The surface this antibody Fv covers is mixed. Acidic and basic side chains on the target's helices surround a greasy patch, and a neighboring strand and loops complete the site. The target is a DUF559 domain-containing protein from unclassified Asticcacaulis.

Target sequence: MSLPERLLWARLKHRDKGLPVFKRQYPFAPYVFDFYCAKLKLIIEIDGWSHNVGDQPEKDEFRDAFLLERGFEIMRISAQDILSDPDDIADGIYRYTAERVRQRH

Starting binder, VH then VL: VH: DVQLQESGPGLVKPSQSLSLTCTVTGYSITHHENWNWIRQFPGNELEWMGYIKSKGDTDYNPSLKSRISITRDTSKNQFFLQLNPVTTEDTATYYCARQNAFIQNIDYWGQGTLVTVSA VL: DIKMTQSPSLMSASPGEKVTMTCSASSSVSYVYWYQQKPRSSPKPWIYLTRKLASGVPARFSGSGSGTSYSLTISSMEAEDAATYYCQQSDSLPFTFGAGTKLEIK

The predicted pose of the binder on its target:
């Protein structure tokens, strides 16, 4: 696991009562999600650790469309933001998921 | 509950400065979100003006870059718009809005304030 | 700037009719966001991430599309659905909105 992944996981594995559980390195063939919340079908992907010169918009578009069609939500989070303030990022994720759980009932 | 409310003068003369305040309740503007100003012209066209992030960084619409400033006062949980100088073309309803920093939907909007720029 | 073009600008539908409106981006975007606005009211979040319904949005609404071509569909028109709908992109700054589709009830 990369450093941004380790920093974020250290905070996501700690959970408050009633908040959703995250899994790390969640397999969904042919993909592996950095983090996944099954309750909300929420995918978290750390962006910037895979900043490659060869950008492939069509490939990313196909994957995103495929996942969205199957009901997933996709968050892309900057590795730089995690490195800068991982507590702030984790708190933001928890606030979002808490709002979403409340909205679902 | 998260609520946003715009306030400020509804009438401004050309060549002067437009200053608006967004007061946020139920959520800290220092939490990881983007705090936006969006305006709607009389023909109903929406224009994103800019935002200030939770850490205080800003991004502006290039069409406004020389005239716009977005600032905040975290102790009052307020953020501000300044547009200077204004012309009659700046007549619009101005909204402040929260944008989720991850999903990027604009999920909470103020009720809007009409600003008329006329001589 | 990514230009968002909505079609049609104005349409009418009777109760129970299927409604479809479109939103085209001048270059490829990952997602489109939709807002509903009624007269004298602020825009309301309606659909996010192309197809996810915002809280309180009736199940008769759906979103679809990818790349440069997106749509909002109402499976069965209701009188309360009469409003203007805006699409929006957040792929690149500046964020941009379509000019809107005004939907009226017959």
């Amino acid at each position: 696991m990369s450093l941004p992944e380790r920093l974020l996981w250290a905070r996501l594995k700690h959970r408050d009562k009633g908040l959703p559980v995250f899994k790390r390195q969640y397999p969904f063939a042919p993909y592996v999600f950095d983090f996944y919340c099954a309750k909300l079908k929420l995918i978290i992907e750390i962006d910037g650790w895979s900043h490659n010169v060869g950008d492939q918009p069509e490939k990313d578009e196909f994957r995103d469309a495929f996942l969205l069609e199957r009901g997933f939500e996709i968050m892309r989070i900057s590795a730089q933001d995690i490195l800068s303030d991982p507590d702030d990022i984790a708190d933001g994720i928890y606030r979002y998921t808490a709002e979403r759980v409340r909205q679902r009932h | 509950d998260v609520q946003l409310q715009e306030s400020g003068p509804g009438l401004v003369k050309p060549s002067q400065s437009l200053s608006l305040t967004c007061t946020v309740t139920g959520y800290s503007i220092t939490h990881h979100e983007n705090w936006n100003w969006i305006r709607q012209f009389p023909g109903n066209e929406l224009e994103w003006m800019g935002y200030i992030k939770s850490k205080g960084d800003t991004d502006y619409n290039p069409s406004l870059k020389s005239r716009i400033s977005i600032t905040r006062d975290t102790s009052k949980n307020q953020f501000f718009l300044q547009l200077n100088p204004v012309t009659t073309e700046d007549t619009a309803t101005y909204y402040c809005a929260r944008q989720n920093a991850f999903i990027q939907n604009i999920d909470y909007w103020g009720q809007g304030t009409l600003v008329t720029v006329s001589a | 700037d990514i230009k968002m073009t909505q079609s049609p600008s104005l349409m009418s539908a009777s109760p129970g009719e299927k409604v479809t409106m479109t939103c085209s981006a001048s270059s490829s975007v990952s997602y489109v966001y939709w807002y509903q606005q009624k007269p004298r009211s602020s825009p309301k979040p309606w659909i996010y991430l192309t197809r996810k319904l915002a809280s309180g949005v009736p199940a008769r609404f759906s979103g679809s599309g990818s790349g440069t071509s997106y749509s909002l569909t109402i499976s069965s028109m209701e009188a309360e659905d009469a409003a203007t709908y805006y699409c929006q992109q957040s792929d690149s700054l500046p964020f941009t909105f379509g000019a809107g589709t005004k939907l009226e009830i017959k």

Residues are numbered sequentially along each chain, not by an antibody scheme. Every structure and binding effect described here was computed, not measured in a laboratory, and whether any of these designs really binds is unknown.

At the start, VH Phe102 lay on the target's greasy patch (Met75, Ile77, Ile89, Gly92, Ile93), and VH Lys55 formed a salt bridge with the target's Asp85. VL covered the stretch from Glu61 to Glu73. Each mutant below was built from the incumbent, the best design so far, and compared with it.

### Mutant 1: VH H32W, VH N100M, VL R51H

Once VH H32W and N100M were combined with VL R51H, binding was expected to decrease greatly relative to the incumbent, which stayed in place. In the incumbent, VH His32 hydrogen-bonded to the target's Asp88 and packed on Ile89, while VH Asn100 only grazed Tyr96. VL Arg51 hydrogen-bonded to the backbone of Leu68. The mutant's modelled pose was too uncertain to read. Trp is much bulkier than His and may not have fitted, but the three mutations can't be separated.

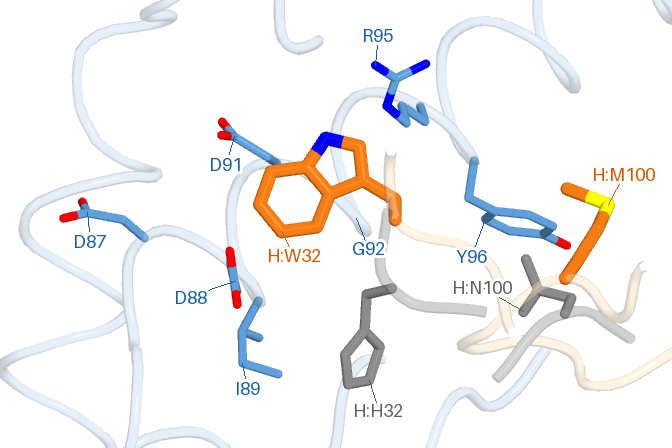
VH H32W and N100M near target residues Asp88, Ile89 and Tyr96, with the old side chains gray, the new ones orange and the target's residues blue. Each close-up shows one of several predicted models, with close polar atoms joined by dashes; the text counts only contacts that most of the models share.

### Mutant 2: VL Y48P, VL R51I

The verdict on VL Y48P with R51I was destabilizing for predicted binding, and the incumbent was kept. VL Tyr48 had hydrogen-bonded to the target's Glu73 and Arg100; Pro48 made no steady contact. Ile51 still packed on Leu68 but lost Arg51's hydrogen bond to that residue's backbone. VH His32 also lost its contacts with Asp88. Replacing two polar side chains with nonpolar ones probably cost more than it returned.

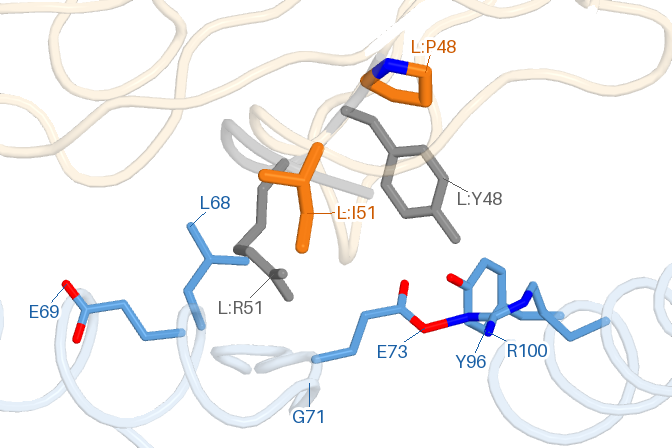
VL R51I and Y48P near target residues Leu68, Glu69, Glu73 and Arg100.

### Mutant 3: VH Y27F, VH T30Y, VL S55N

With VH Y27F and T30Y plus VL S55N, the binder was predicted to hold the target less firmly than the incumbent, which remained. VH Phe27 packed on the target's Arg95 just as Tyr27 had, and VH residue 30 grazed Asp88 before and after. VL Asn55 merely brushed Gln103, where Ser55 had packed. VL Tyr48, itself unchanged, lost its hydrogen bond to Arg100, which may be part of the cost.

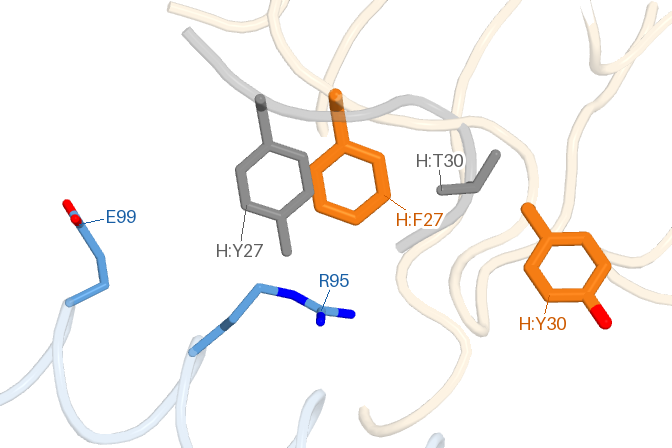
VH Y27F and T30Y, with target residues Arg95 and Glu99.

### Mutant 4: VH H32G, VH Y108F, VL S55R

For the mutant with VH H32G and Y108F and VL S55R, predicted affinity fell far below the incumbent's, so nothing was carried forward. VH His32 had bonded to the target's Asp88 and packed on Ile89. VH Tyr108 had only skimmed Glu99, and VL Ser55 had packed on Gln103. No reliable pose emerged for the mutant. Gly has no side chain to replace those His32 contacts, a likely but unisolated part of the loss.

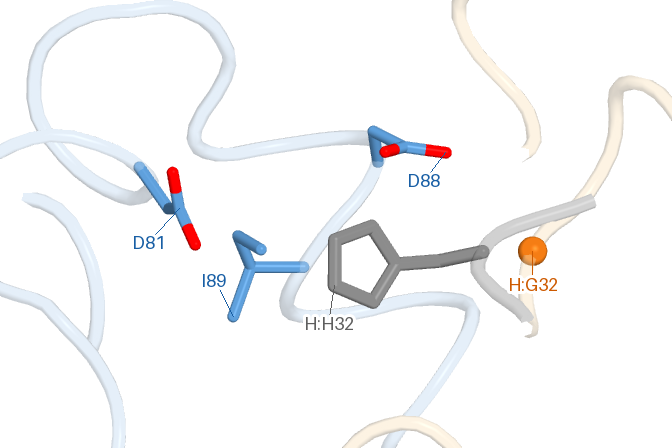
VH H32G laid onto the earlier design's pose, near target residues Asp81, Asp88 and Ile89.

### Mutant 5: VH H31Y, VH H32Y, VL R51Y

Once VH H31Y and H32Y were joined by VL R51Y, binding was expected to increase relative to the incumbent, and all three mutations were carried forward. VH Tyr31 kept its packing on the target's Arg95 but lost the hydrogen bond His31 had made. VH Tyr32 moved its hydrogen bond from Asp88 to Asp81 and still packed on Ile89. VL Tyr51 gave up Arg51's bond to the Leu68 backbone yet packed on Ala65, Leu68 and Glu69. The larger aromatic side chains may have repaid the lost bonds, though their shares are unknown.

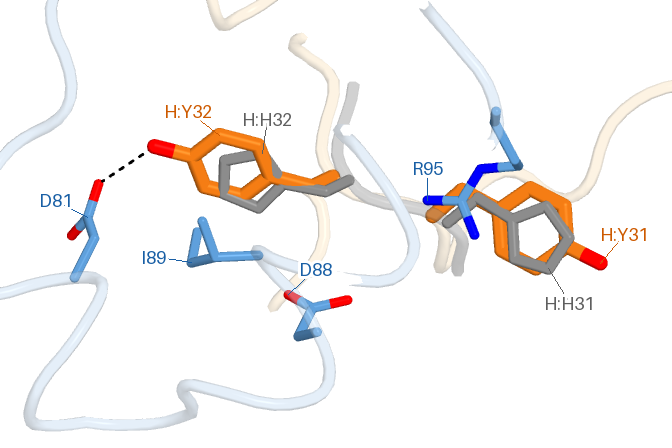
VH H32Y and H31Y near target residues Asp81, Asp88, Ile89 and Arg95.

### Mutant 6: VH Y31R, VH Y32H, VH D57K

The verdict on VH Y31R, Y32H and D57K together was strongly destabilizing for predicted binding, and the incumbent stood. VH Arg31 still packed on the target's Arg95, but now with like charges close together. VH His32 bonded to Asp88 and packed on Gly92, losing Asp81 and Ile89. VH residue 57 made no steady contact either way. Repulsion between the two arginines probably contributed.

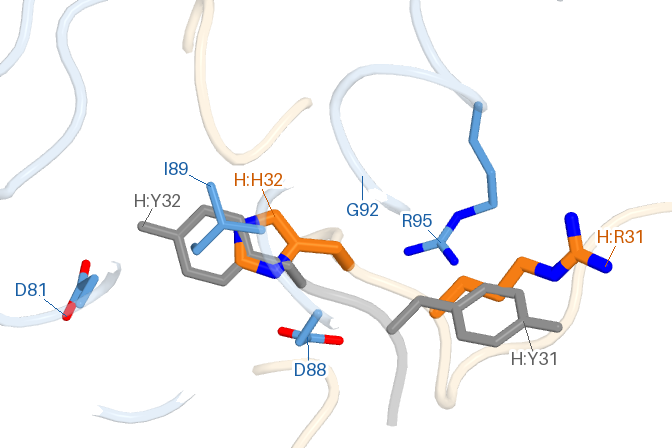
VH Y32H and Y31R near target residues Asp81, Asp88, Ile89, Gly92 and Arg95.

### Mutant 7: VH Y31P, VL Y51E

With VH Y31P and VL Y51E, the binder was predicted to hold the target much less firmly, and the incumbent was retained. VH Tyr31 had packed on the target's Arg95, and VL Tyr51 on Ala65, Leu68 and Glu69. The model could not place the mutant dependably. Glu51 would bring a negative charge to the neighborhood of the target's Glu69, a plausible penalty, but Y31P may matter as much.

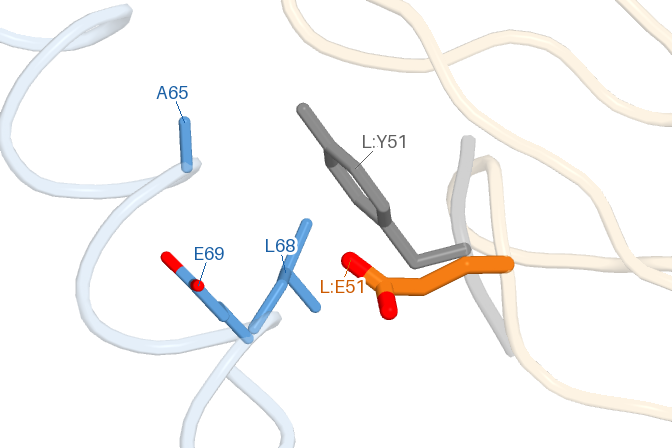
VL Y51E near target residues Ala65, Leu68 and Glu69.

### Mutant 8: VH I103P, VL S30T, VL Y31F

For the mutant with VH I103P and VL S30T and Y31F, predicted affinity dropped far below the incumbent's, which was kept. VH Ile103 had packed on the target's Tyr96, and VL Ser30 had just touched Glu61. VL Tyr31 had hydrogen-bonded to Asp64 and packed on Leu68. The new contacts could not be modelled with confidence. Phe31 lacks the hydroxyl needed for Tyr31's bond, but that loss is only one candidate among three mutations.

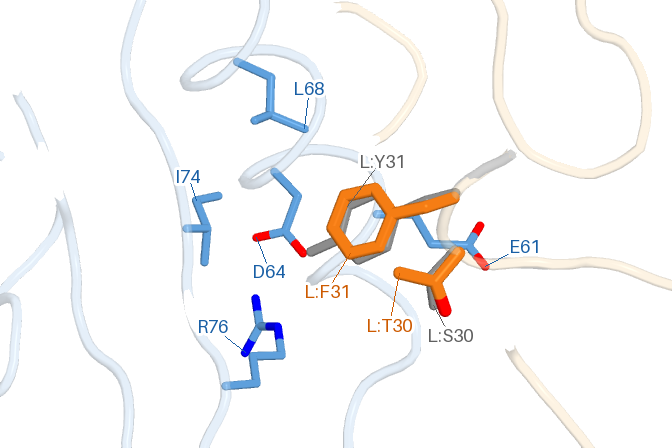
VL Y31F and S30T laid onto the earlier design's pose, near target residues Glu61, Asp64 and Leu68.

### Mutant 9: VH I103F, VL Y31K

Once VH I103F was paired with VL Y31K, binding was expected to stay about level with the incumbent, so neither mutation was adopted. VH Phe103 reached well beyond Tyr96, packing also on the target's Leu42, Glu73, Ile74 and Met75. VL Lys31 lost the bond to Asp64 and only skimmed Leu68. Elsewhere, VH Tyr27 stopped packing on Arg95 and VH Tyr108 lost its hydrogen bond to Glu99. The aromatic gain may have offset these losses.

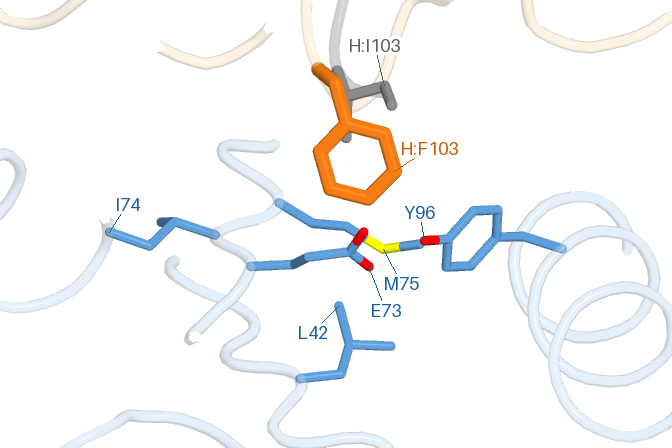
VH I103F near target residues Leu42, Glu73, Ile74, Met75 and Tyr96.

### Mutant 10: VH Y108R, VL S30N, VL Y48K

The verdict on VH Y108R with VL S30N and Y48K was strongly destabilizing for predicted binding, leaving the incumbent unchanged. VH Arg108 lost Tyr108's hydrogen bond to the target's Glu99 and found no steady partner, despite its opposite charge. VL Asn30 made no steady contact where Ser30 had grazed Glu61. VL Lys48 only brushed Tyr96, losing Tyr48's bonds to Glu73 and Arg100. A positive Lys48 would be expected to suit the region around Arg100 poorly.

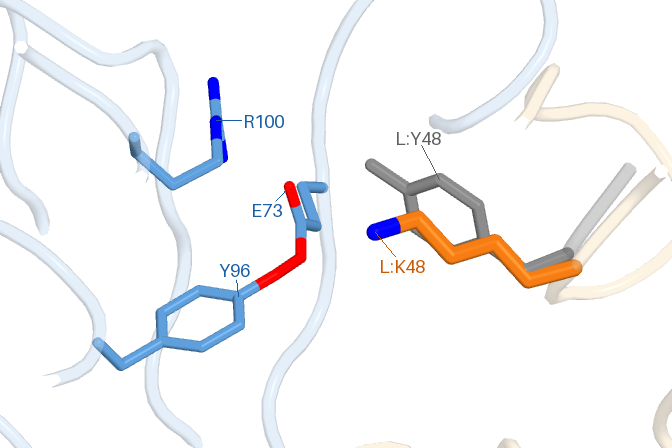
VL Y48K near target residues Glu73, Tyr96 and Arg100.

### Mutant 11: VL V29T, VL Y31E

With VL V29T and Y31E, the binder was predicted to hold the target about as firmly as before, and the incumbent was kept. VL residue 29 skimmed the target's Glu61 in both versions. VL Glu31 replaced Tyr31's bond to Asp64 with a close like charge. VL Leu49 and Lys52 gained packing on Glu73, while Tyr51 lost Ala65. Those new contacts may have compensated for the repulsion.

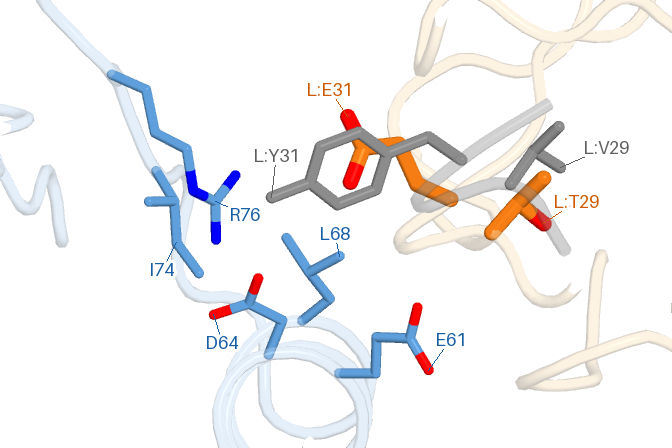
VL Y31E and V29T near target residues Glu61, Asp64 and Leu68.

### Mutant 12: VH Y27E, VH F102N, VL L49M

For the mutant with VH Y27E and F102N and VL L49M, predicted affinity fell steeply relative to the incumbent, which stayed. VH Tyr27 had hydrogen-bonded to and packed on the target's Arg95. VH Phe102 had covered Met75, Ile77, Gly92 and Ile93, and VL Leu49 had packed on Leu68. The mutant's pose was not trustworthy. Polar Asn is a poor match for that greasy patch, a probable but unisolated cause.

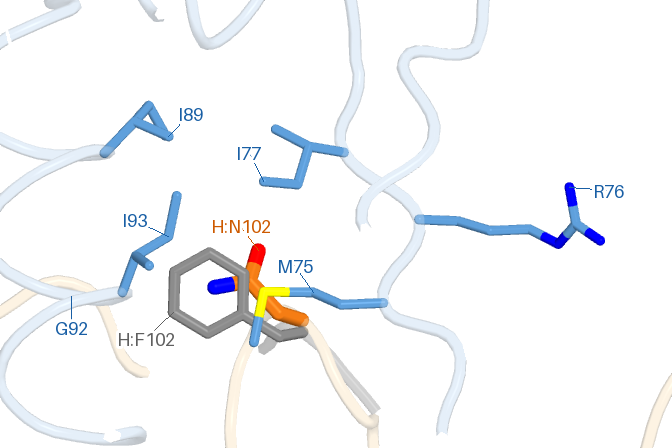
VH F102N near target residues Met75, Ile77, Ile89, Gly92 and Ile93.

### Mutant 13: VH I103V, VH N105E

Once VH I103V and N105E were introduced, binding was expected to increase relative to the incumbent, and both mutations were carried forward. VH Val103 packed on the target's Tyr96, as Ile103 had. VH residue 105 made no steady contact as Asn or as Glu. The contacts therefore don't explain the predicted gain, nor show which mutation supplied it.

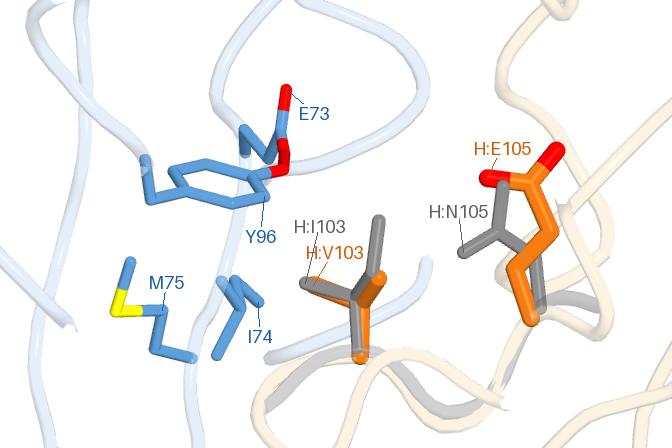
VH I103V and N105E near target residues Glu73, Ile74, Met75 and Tyr96.

### Mutant 14: VH F102W, VH Q104E

The verdict on VH F102W with Q104E was strongly destabilizing for predicted binding, so the incumbent held. Yet VH Trp102 kept all of Phe102's packing, on the target's Met75, Ile77, Gly92, Ile93 and Tyr96, and added Ile89. VH Glu104 lost a faint touch on Arg76, and the hydrogen bond from VL Gly67's backbone to Glu61 disappeared. Trp's extra bulk may have been costly, but these contacts don't account for so large a drop.

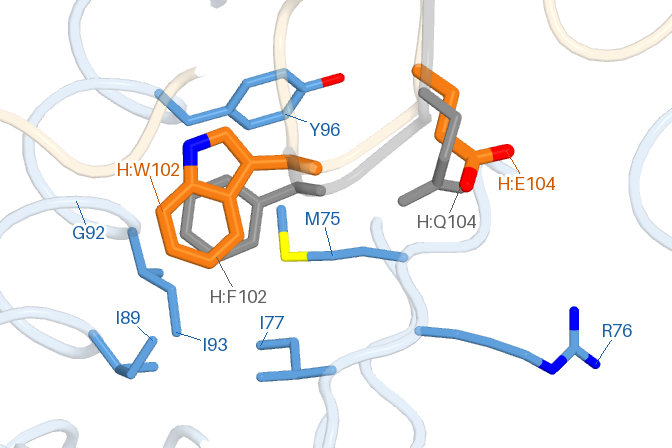
VH F102W and Q104E near target residues Met75, Arg76, Ile77, Ile89, Ile93 and Tyr96.

### Mutant 15: VH Y31I, VH F102V, VL Y48F

With VH Y31I and F102V plus VL Y48F, the binder was predicted to hold the target far less firmly, and the incumbent remained. VH Tyr31 had packed on the target's Arg95, VH Phe102 on the greasy patch and Tyr96, and VL Tyr48 had bonded to Glu73 and Arg100. The replacement contacts stayed unresolved. All three mutations removed an aromatic ring or a hydroxyl that had been in use, a reasonable but untested explanation.

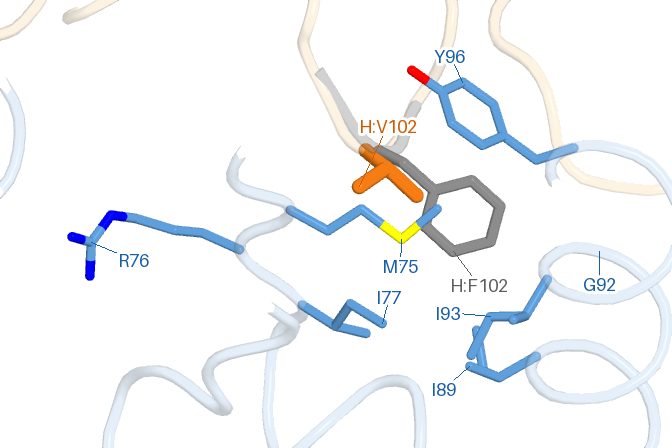
VH F102V laid onto the earlier design's pose, near target residues Met75, Ile77, Ile93 and Tyr96.

### Mutant 16: VH T30V, VH Y32F, VH F102V

For the mutant with VH T30V, Y32F and F102V, predicted affinity fell far below the incumbent's, and no mutation was adopted. VH Thr30 had barely met the target's Asp88. VH Tyr32 had hydrogen-bonded to Asp81 and packed on Ile89, while VH Phe102 had packed on the greasy patch. Again, no dependable pose was available. Val102 is smaller than Phe and would probably cover less of that patch, though Y32F also removed a hydroxyl.

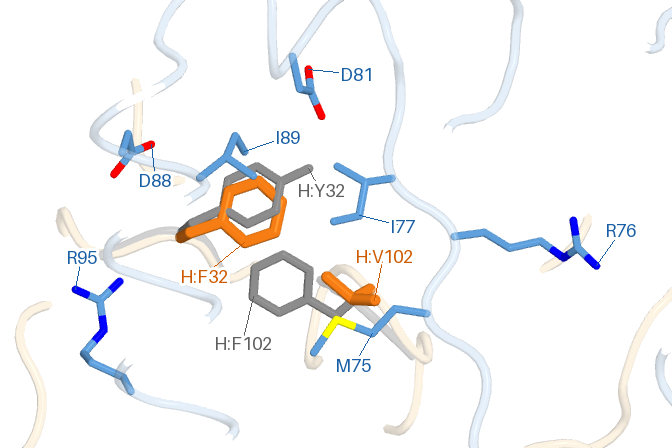
VH F102V and Y32F laid onto the earlier design's pose, near target residues Met75, Ile77, Asp81, Ile89 and Arg95.

### What this target wants from a binder

The best design overall was the incumbent set by mutant 13. It carried VH H31Y, H32Y, I103V and N105E with VL R51Y, and was predicted to bind better than the start.

Final binder, VH then VL: VH: DVQLQESGPGLVKPSQSLSLTCTVTGYSITYYENWNWIRQFPGNELEWMGYIKSKGDTDYNPSLKSRISITRDTSKNQFFLQLNPVTTEDTATYYCARQNAFVQEIDYWGQGTLVTVSA VL: DIKMTQSPSLMSASPGEKVTMTCSASSSVSYVYWYQQKPRSSPKPWIYLTYKLASGVPARFSGSGSGTSYSLTISSMEAEDAATYYCQQSDSLPFTFGAGTKLEIK

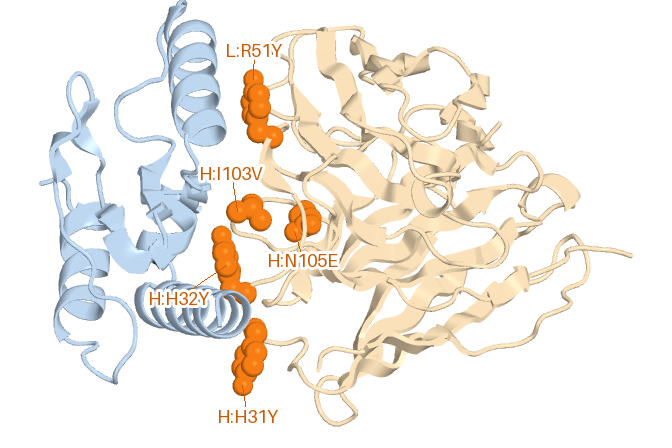
The whole final complex, with the target pale blue, the binder pale orange and the side chains that differ from the start shown as orange spheres.

The predictions favor Phe at VH 102, over the target's Met75, Ile77, Gly92, Ile93 and Tyr96. Asn, Val and Trp all accompanied large predicted losses, though always alongside other mutations. They also favor Tyr at VH 31 and 32, facing Arg95, Asp81 and Ile89. Arg, Pro and Ile fared badly at 31, as did Trp, Gly and Phe at 32, and a return to His; these too were never tested alone.

On VL, Tyr51 suits the stretch around Ala65, Leu68 and Glu69 better than Arg, judging by the combined mutants, while His, Ile and Glu all came with losses. Tyr48 is best kept for its bonds to Glu73 and Arg100, since Pro, Lys and Phe all accompanied declines. VL 31 looks more forgiving: Lys and Glu each appeared in mutants predicted to hold level.

VH 103 seems to accept Val or Phe against Tyr96, but Pro there is a risk. The salt bridge from VH Lys55 to Asp85 was never altered, so keeping it is sensible but untested. Above all, the predictions advise against placing positive charge beside Arg95, or trading the central aromatic side chains for small or polar ones.